The binder covers a broad, mostly helical surface of its target, a PIN domain-containing protein from Rickettsiaceae. Leucines and isoleucines form a hydrophobic patch ringed by charged side chains, and the site continues onto neighboring strands and loops.

Target sequence: MQQKNKSLLKSEHILLDTSEVITLLKKETGYKLIEEIIANSSISSVNLSELVSVLVRTNIPMHEIDKIITDIVPTIIPFSKEIAIEAGKLTSFTKQYGLSLGDRACIATGMYHNMIIYTTDKIWAELKIKDANIKLIR

Starting sequence of the 65-residue minibinder: RRRRRRRRAERLLGEDMTLAELRAQVRHIARVRREKIGFLSPSQKAFIRRILIQSGRDDKLPYLQ

The predicted pose of the binder on its target:
């Protein structure tokens, strides 16, 4: 069955949340690990929106934001109907820990595509979400 | 949680980093990414290619080579 054989594919592709892209841009602790994996990384379109919102608020001109997206933001995974449903299923389990819709969208994207989800948020790793492979940036 | 991530990001240029430093970092990351694309396996490239096609971004396919 193709999904079971996708253990190899899961180990080969990585999903970052918004915080990892920011870590990379700011050279914060752990950024060198992100540099090593960036070519094999993706982000959810929802996390792209969060990143753009941050960059706009820091008065970076849209031309520069567009270059950042083009040059360093990895493959963008659309927020499909299937992923949206999975994100919604996570609501009851995750809401009490302060996770947002955007956080659930990221986790659901990684679950749907059998990806390794990197985050700086220890709460994600502590939740033990079934079928989510979450790793902390150290 | 959301506030911590948003607040950290809002300090990106105004408190921690100049625009010139940001531009230099972006150029560096772009270089590292280009260098590492050549080491992706066929399976990794196939996954990325499928996502690009599904999202209507055929214009990005040359970057895989």

All structures and outcomes described here are computed predictions for the binding interface, not measurements.

The binder's second helix lies across target L24, L25, I68 and I72, and its third helix meets target H13, T75 and I77. An arginine-rich first helix and a long loop reach toward target I22, K26 and R57. Each step alters the parent, meaning the best binder so far, and its substitutions are carried forward only if predicted binding improves.

Step 1 substitutes A to L at position 9, a loop residue resting against target I22. For this variant, binding probably persists unchanged. Leucine touches the same isoleucine and finds no further partner for its extra carbons.

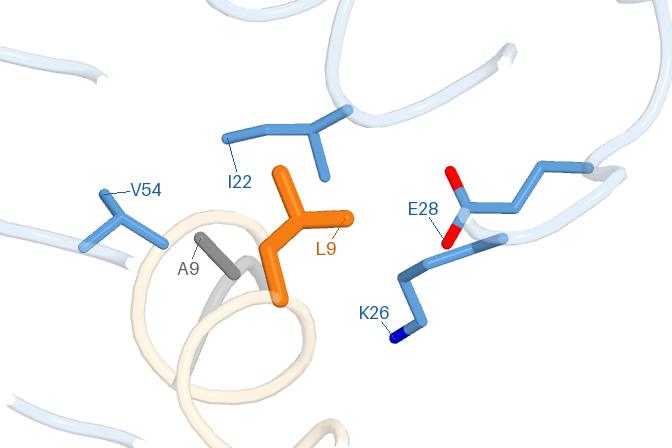
A to L at position 9, with the old side chain in gray, the new one in orange, and target I22, K26, E28 and V54 in blue. These views use one predicted model apiece and draw its polar contacts as dashes; the text counts only contacts that most of the models share.

Step 2 combines R to L at position 8, V to L at position 32 and I to V at position 37. The loop arginine has no steady partner, while in the second helix the valine touches target E35 and the isoleucine grazes target A39. Adding these substitutions should make binding no different. Binder L8 settles against target T18, S19 and I22, and the other two keep their contacts. Binder E10 loses its salt bridge to target R57, so the loop seems to trade one attachment for another.

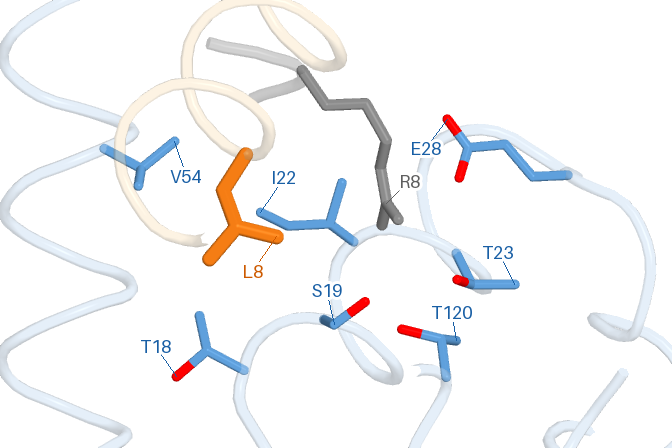
R to L at position 8, near target T18, S19 and I22.

Step 3 makes I to F at position 29, Q to Y at position 44 and F to M at position 47. Binder I29 sits on target L24 and I72. In the third helix, Q44 hydrogen-bonds to the backbone of target E12, and F47 lies against target H13, H113 and M115. Relative to the parent, the set is predicted to weaken the association greatly, and it is discarded. No reliable bound arrangement emerges, so there are no new contacts to examine. Crowding by the added rings or loss of the phenylalanine's packing could be responsible.

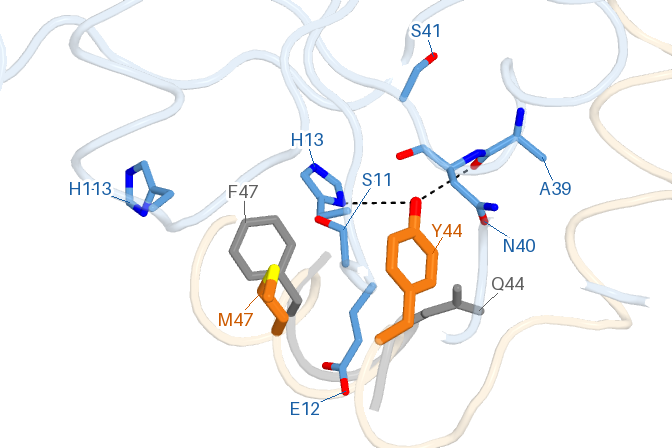
Q to Y at position 44 and F to M at position 47, near target E12, H13, N40 and H113.

Step 4 substitutes R to Y at position 8, the unpartnered loop arginine. The expected outcome is a complex of unchanged stability. Tyrosine covers target T18, S19, I22 and V54, but binder A9 and E10 give up packing contacts, which may cancel the gain.

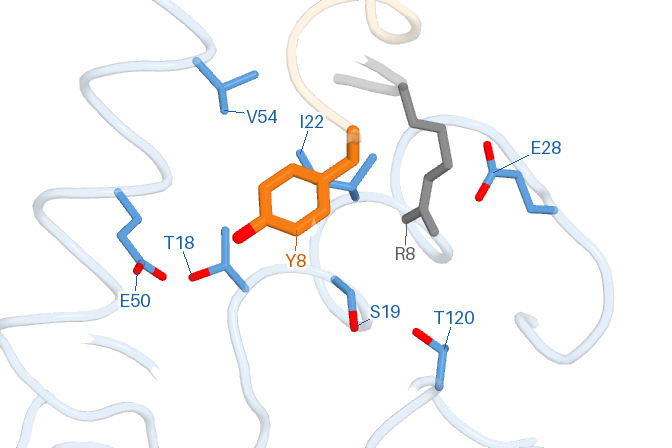
R to Y at position 8, near target T18, S19, I22 and V54.

Step 5 introduces L to A at position 13, D to N at position 16 and Q to D at position 65. In the loop, L13 brushes target T58 and I60, and D16 forms a salt bridge with target K26; the terminal glutamine has no steady partner. Binding probably stays as it is. None of the new residues holds the target, but binder R11 bonds to target T23, K26 and E28, perhaps compensating for the lost bridge.

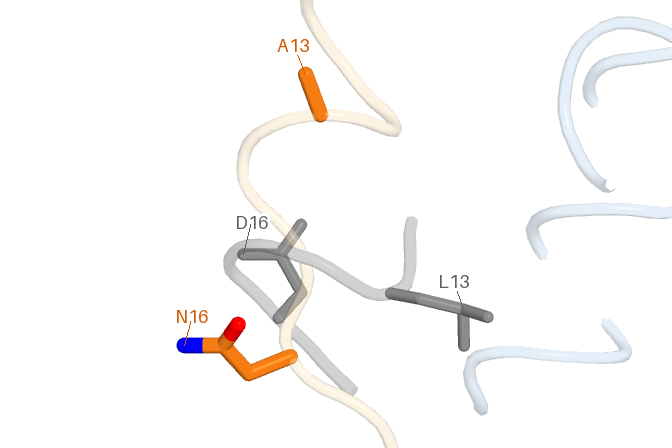
L to A at position 13 and D to N at position 16, with the old binder superimposed on the new pose.

Step 6 substitutes K to S at position 60, where the fourth helix just reaches target T70. This should leave binding about the same. Serine makes no steady contact, and although interactions shift elsewhere, the lysine appears to contribute little in this parent.

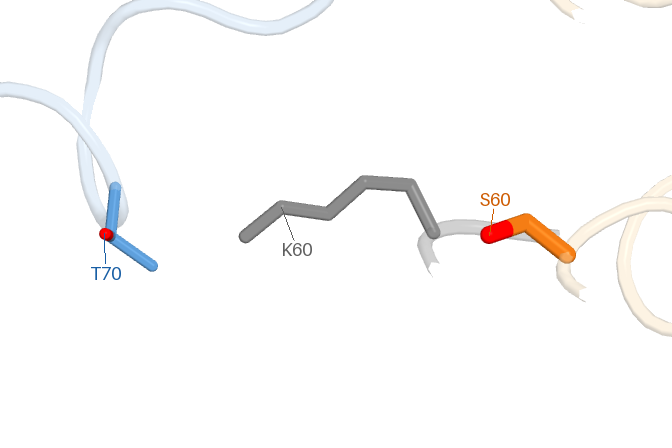
K to S at position 60, near target T70.

Step 7 substitutes I to W at position 37, which only skims target A39. Relative to the parent, the modelled association is unaltered. Even tryptophan does no more than skim that alanine, suggesting that the position lies at the edge of the interface.

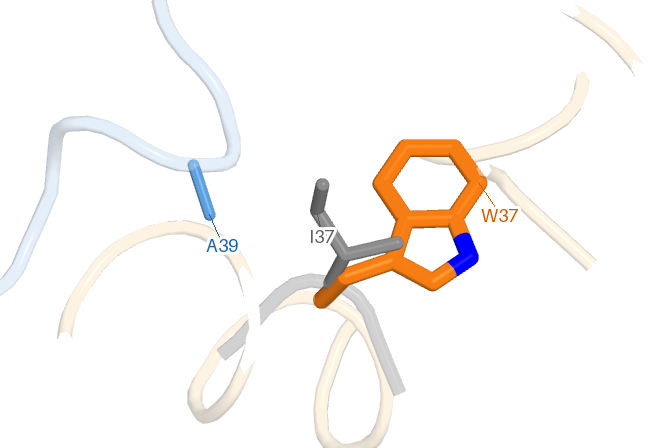
I to W at position 37, near target A39.

Step 8 combines Q to F at position 25, V to K at position 32 and R to I at position 50. In the second helix, Q25 hydrogen-bonds to the backbone of target L24 and V32 touches target E35; in the third, R50 grazes target L9. The predicted outcome is a less stable complex. Binder K32 gains salt bridges to target E35 and E36, and the phenylalanine contacts target L24, K27 and Y31. Its ring cannot supply the backbone hydrogen bond, a plausible cause of the decline, though the other substitutions may share the blame.

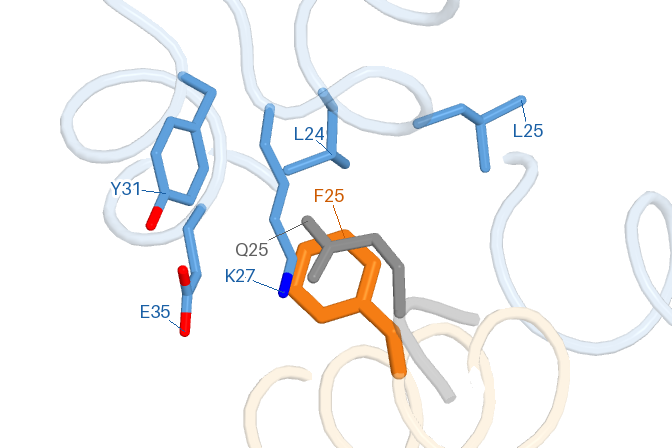
Q to F at position 25, near target L24, L25, K27 and Y31.

Step 9 makes Q to N at position 25, Q to M at position 44 and K to E at position 60. The glutamines bond to the target backbone at L24 and E12 respectively, and the lysine brushes target T70. For this variant, binding probably deteriorates. The shorter asparagine bonds to the backbone of target L25 instead, methionine touches target H13 and N40 without a hydrogen bond, and glutamate finds no partner. Binder S43 also loses its bond to target E12. Disturbed polar contacts are a likely explanation, but no single substitution is isolated.

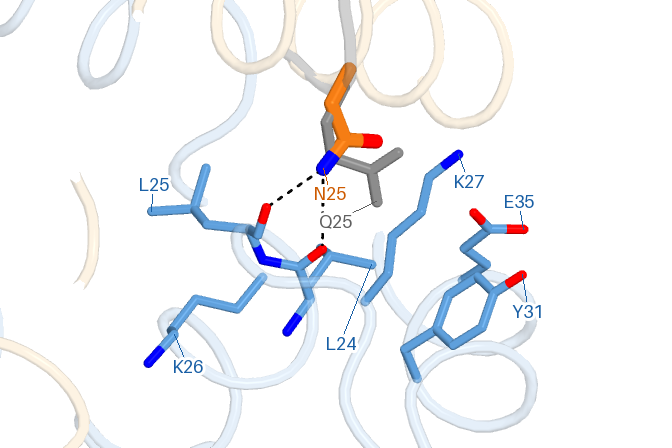
Q to N at position 25, near target L24, L25 and K27.

Step 10 introduces R to Q at position 6, R to F at position 8 and V to L at position 32. Binder R6, in the first helix, sits near the like charge of target R57; binder R8 is unpartnered, and V32 touches target E35. Adding the set should make binding no different. Glutamine removes the repulsion, phenylalanine reaches target I22, and leucine stays on target E35. Any benefit may be offset by the loss of the salt bridge from binder E10 to target R57.

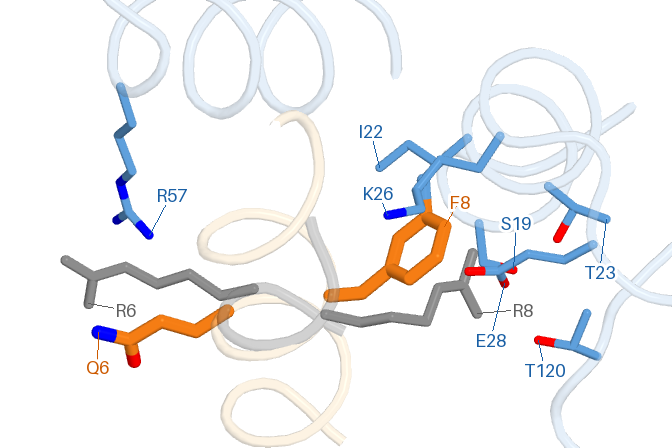
R to F at position 8 and R to Q at position 6, near target S19, I22 and R57.

Step 11 substitutes V to A at position 26, where the second helix presses on target I68 and I72. Relative to the parent, this is predicted to strengthen the association, and the variant becomes the new parent. Alanine touches only target I68, but binder R23 now packs against target K67 and I68, and binder I29 reaches target E35. A few other contacts lapse. The small side chain may let the helix seat more comfortably, and alanine also favors helical structure more than beta-branched valine does.

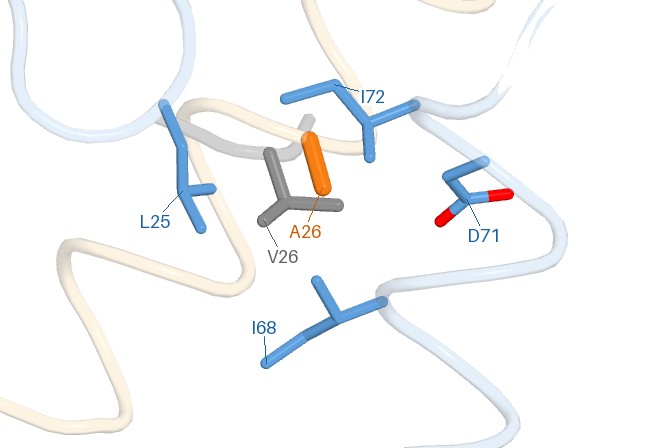
V to A at position 26, near target L25, I68, D71 and I72.

Step 12 combines R to K at position 5, I to Y at position 29 and L to V at position 52. In this parent, the arginine touches target S19, the isoleucine sits among target L24, E35 and I72, and the leucine grazes target T75. The expected outcome is a destabilized complex. Lysine and valine make little or no contact. Tyrosine keeps the packing and hydrogen-bonds to target E35 and the backbone of target L24, but binder H28 and Q25 lose their bonds to those same residues. It may simply displace its neighbors, although its effect cannot be separated from the others.

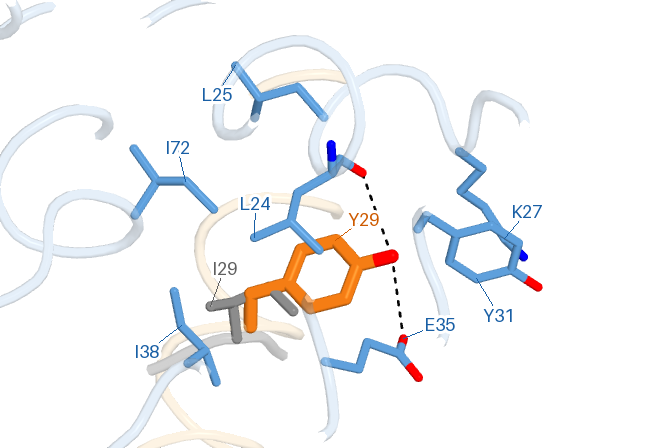
I to Y at position 29, near target L24, E35 and I72.

Step 13 makes R to V at position 5, I to H at position 51 and R to Q at position 57. Binder R5 touches target S19, binder I51 lies on target T75 and I77, and binder R57, in the loop after the third helix, has no steady partner. For this variant, binding probably improves, and all three substitutions pass into the parent. Valine is free of the target, and histidine retains the contact with target I77. Glutamine rests on target I76 and hydrogen-bonds to the backbone of target P74 and I76. This new anchor is an attractive explanation, but the credit belongs to the set.

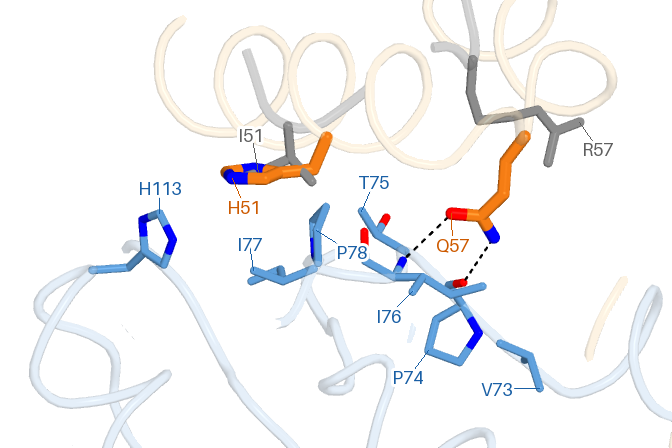
I to H at position 51 and R to Q at position 57, near target P74, T75, I76 and I77.

Step 14 introduces R to V at position 6, R to K at position 7 and L to W at position 12. Binder R6 is now unpartnered, binder R7 forms a salt bridge with target E50, and the loop leucine touches target R57. Together these should leave binding as it is. Tryptophan spreads over target I22, L25, K26, V54, L55 and T58, while valine grazes target R57 and lysine fails to keep the bridge. The contacts do not clearly explain why so much packing yields no gain.

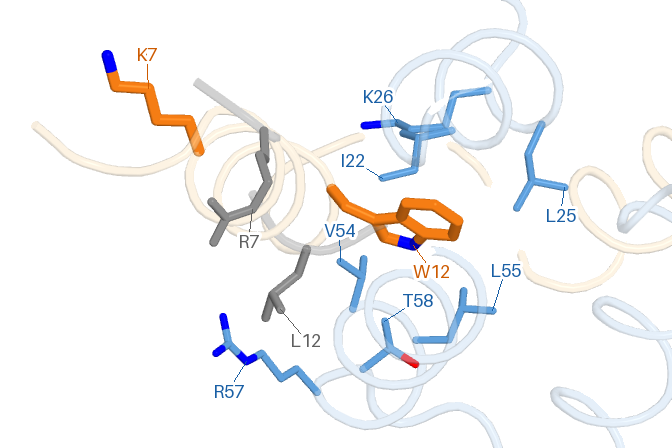
L to W at position 12 and R to K at position 7, with target I22, L25, K26, V54, L55 and T58.

Step 15 combines L to D at position 12, M to W at position 17 and A to M at position 26. The leucine touches target R57, the loop methionine lies on target L25 and K26, and the alanine meets target I68. Relative to the parent, the computed association weakens. Aspartate contacts target R57 and T58, tryptophan moves to target T58 and I60, and the new methionine reaches target K67, I68 and I72. Binder R23 loses its packing against target K67. This fits a preference for a small residue at position 26, though the loop substitutions may also matter.

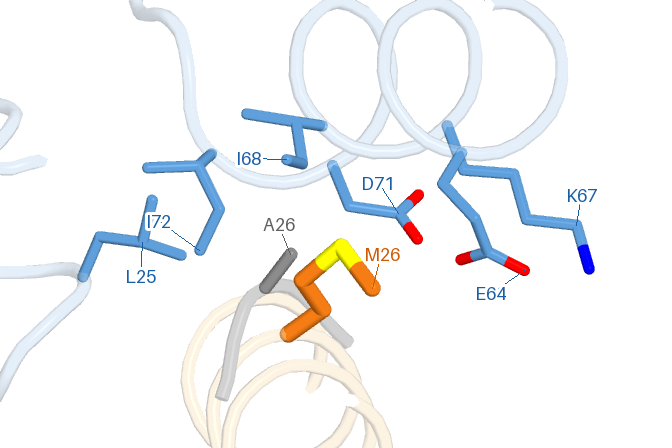
A to M at position 26, near target K67, I68 and I72.

Step 16 substitutes S to E at position 43, a third-helix serine that hydrogen-bonds to target E12. The predicted outcome is an equally stable complex. Glutamate gives up the bond and only brushes target H13, so that bond seems dispensable on its own.

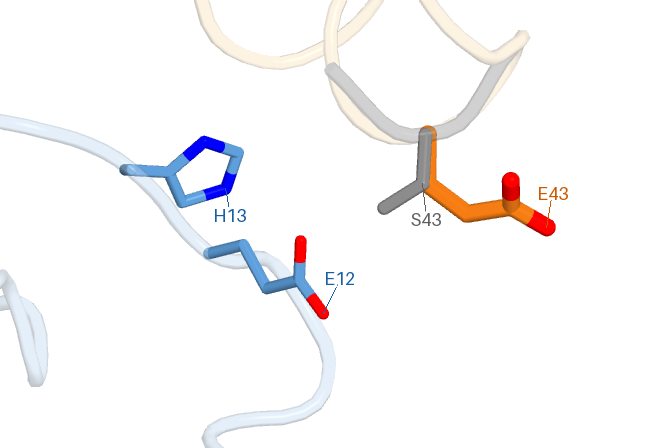
S to E at position 43, near target E12 and H13.

Step 17 substitutes I to L at position 48, a third-helix residue now in light contact with target A39, N40 and T75. Binding probably persists unchanged. Leucine sits more firmly against target N40 and T75, but the exchange between similar hydrophobic side chains is apparently too modest to matter.

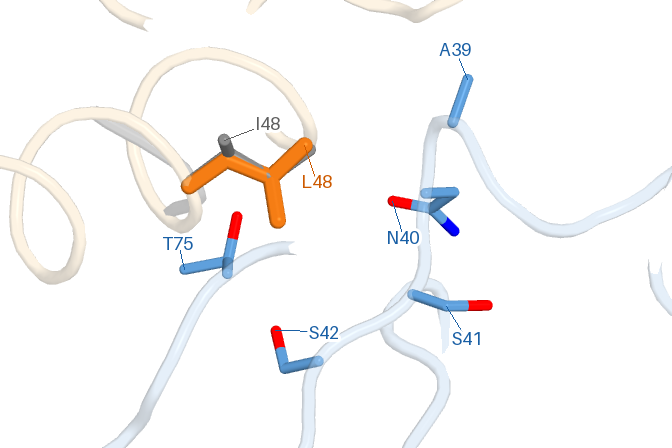
I to L at position 48, near target A39, N40 and T75.

Step 18 makes M to E at position 17, R to E at position 23 and S to Q at position 43. The methionine lies on target L25 and K26, the arginine forms a salt bridge with target E64, and the serine bonds to target E12. Adding these substitutions should make binding no different. Binder E17 has no steady contact, binder E23 touches target I68 but faces the like charge of target E64, and glutamine skims target H13. The bridge from binder D16 to target K26 also disappears. The contacts do not explain this tolerance, though exposed salt bridges often contribute little in water.

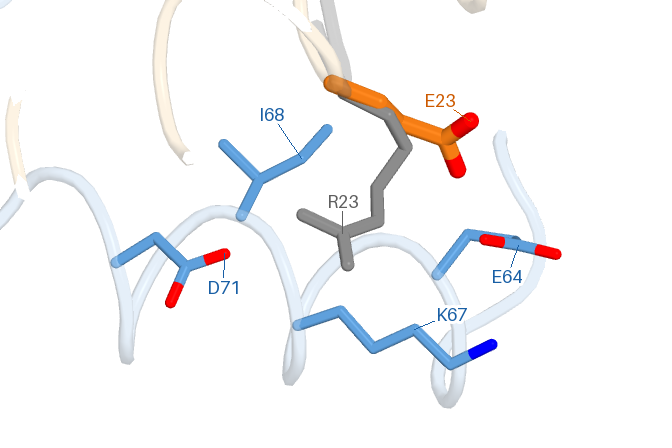
R to E at position 23, near target E64, K67 and I68.

Step 19 substitutes H to R at position 28, a second-helix residue that hydrogen-bonds to target E35. Relative to the parent, the association is predicted to be unaltered. Arginine forms a salt bridge with target E35 and bonds to the backbone of target L24. However, it approaches the positive target K27, and binder Q25 loses its own backbone bond, so gains and losses plausibly balance.

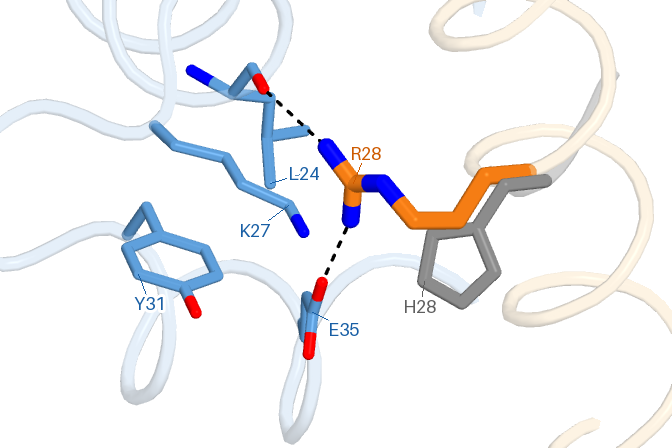
H to R at position 28, near target L24, K27 and E35.

The best design is the parent established in step 13, which is predicted to bind far better than the starting binder. It carries R to V at position 5, V to A at position 26, I to H at position 51 and R to Q at position 57.

Final sequence: RRRRVRRRAERLLGEDMTLAELRAQARHIARVRREKIGFLSPSQKAFIRRHLIQSGQDDKLPYLQ

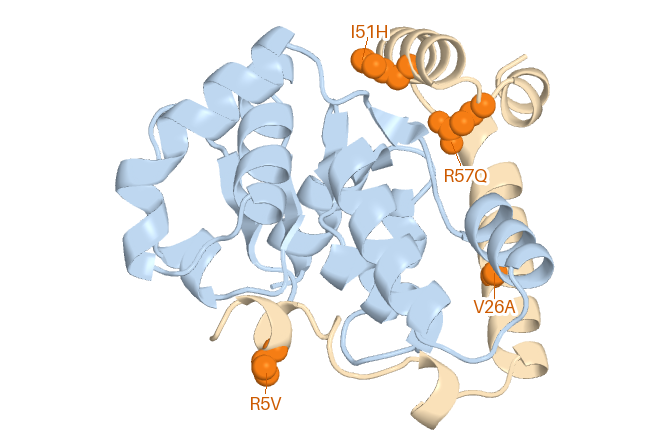
The final complex, with the target in pale blue, the binder in pale orange, and side chains that differ from the start as orange spheres.

Against this target, the predictions favor a second helix fitted closely to the hydrophobic patch. The clearest preference is for a small alanine at position 26, facing target I68. Beside it, the best design keeps isoleucine at position 29, over target L24 and I72, and glutamine at position 25, bonded to the backbone of target L24. Binder R33 also holds the target backbone, at D71, although no step tests it.

Along the target's strands, the favored arrangement has a hydrogen-bonding glutamine at position 44, an aromatic phenylalanine at position 47 against target H13, I77, H113 and M115, histidine at position 51, and glutamine at position 57 bonded to the backbone of target P74 and I76. The evidence for these positions, as for 25 and 29, comes from grouped substitutions and is less certain.

The predictions disfavor sets that put bulky side chains at positions 25, 26 or 29, or that replace the glutamine at position 44. They show little return from extra hydrophobic bulk in the long loop or from rearranging charges around the rim. What they favor is side chains sized to the central patch, flanked by polar groups that reach the target's backbone.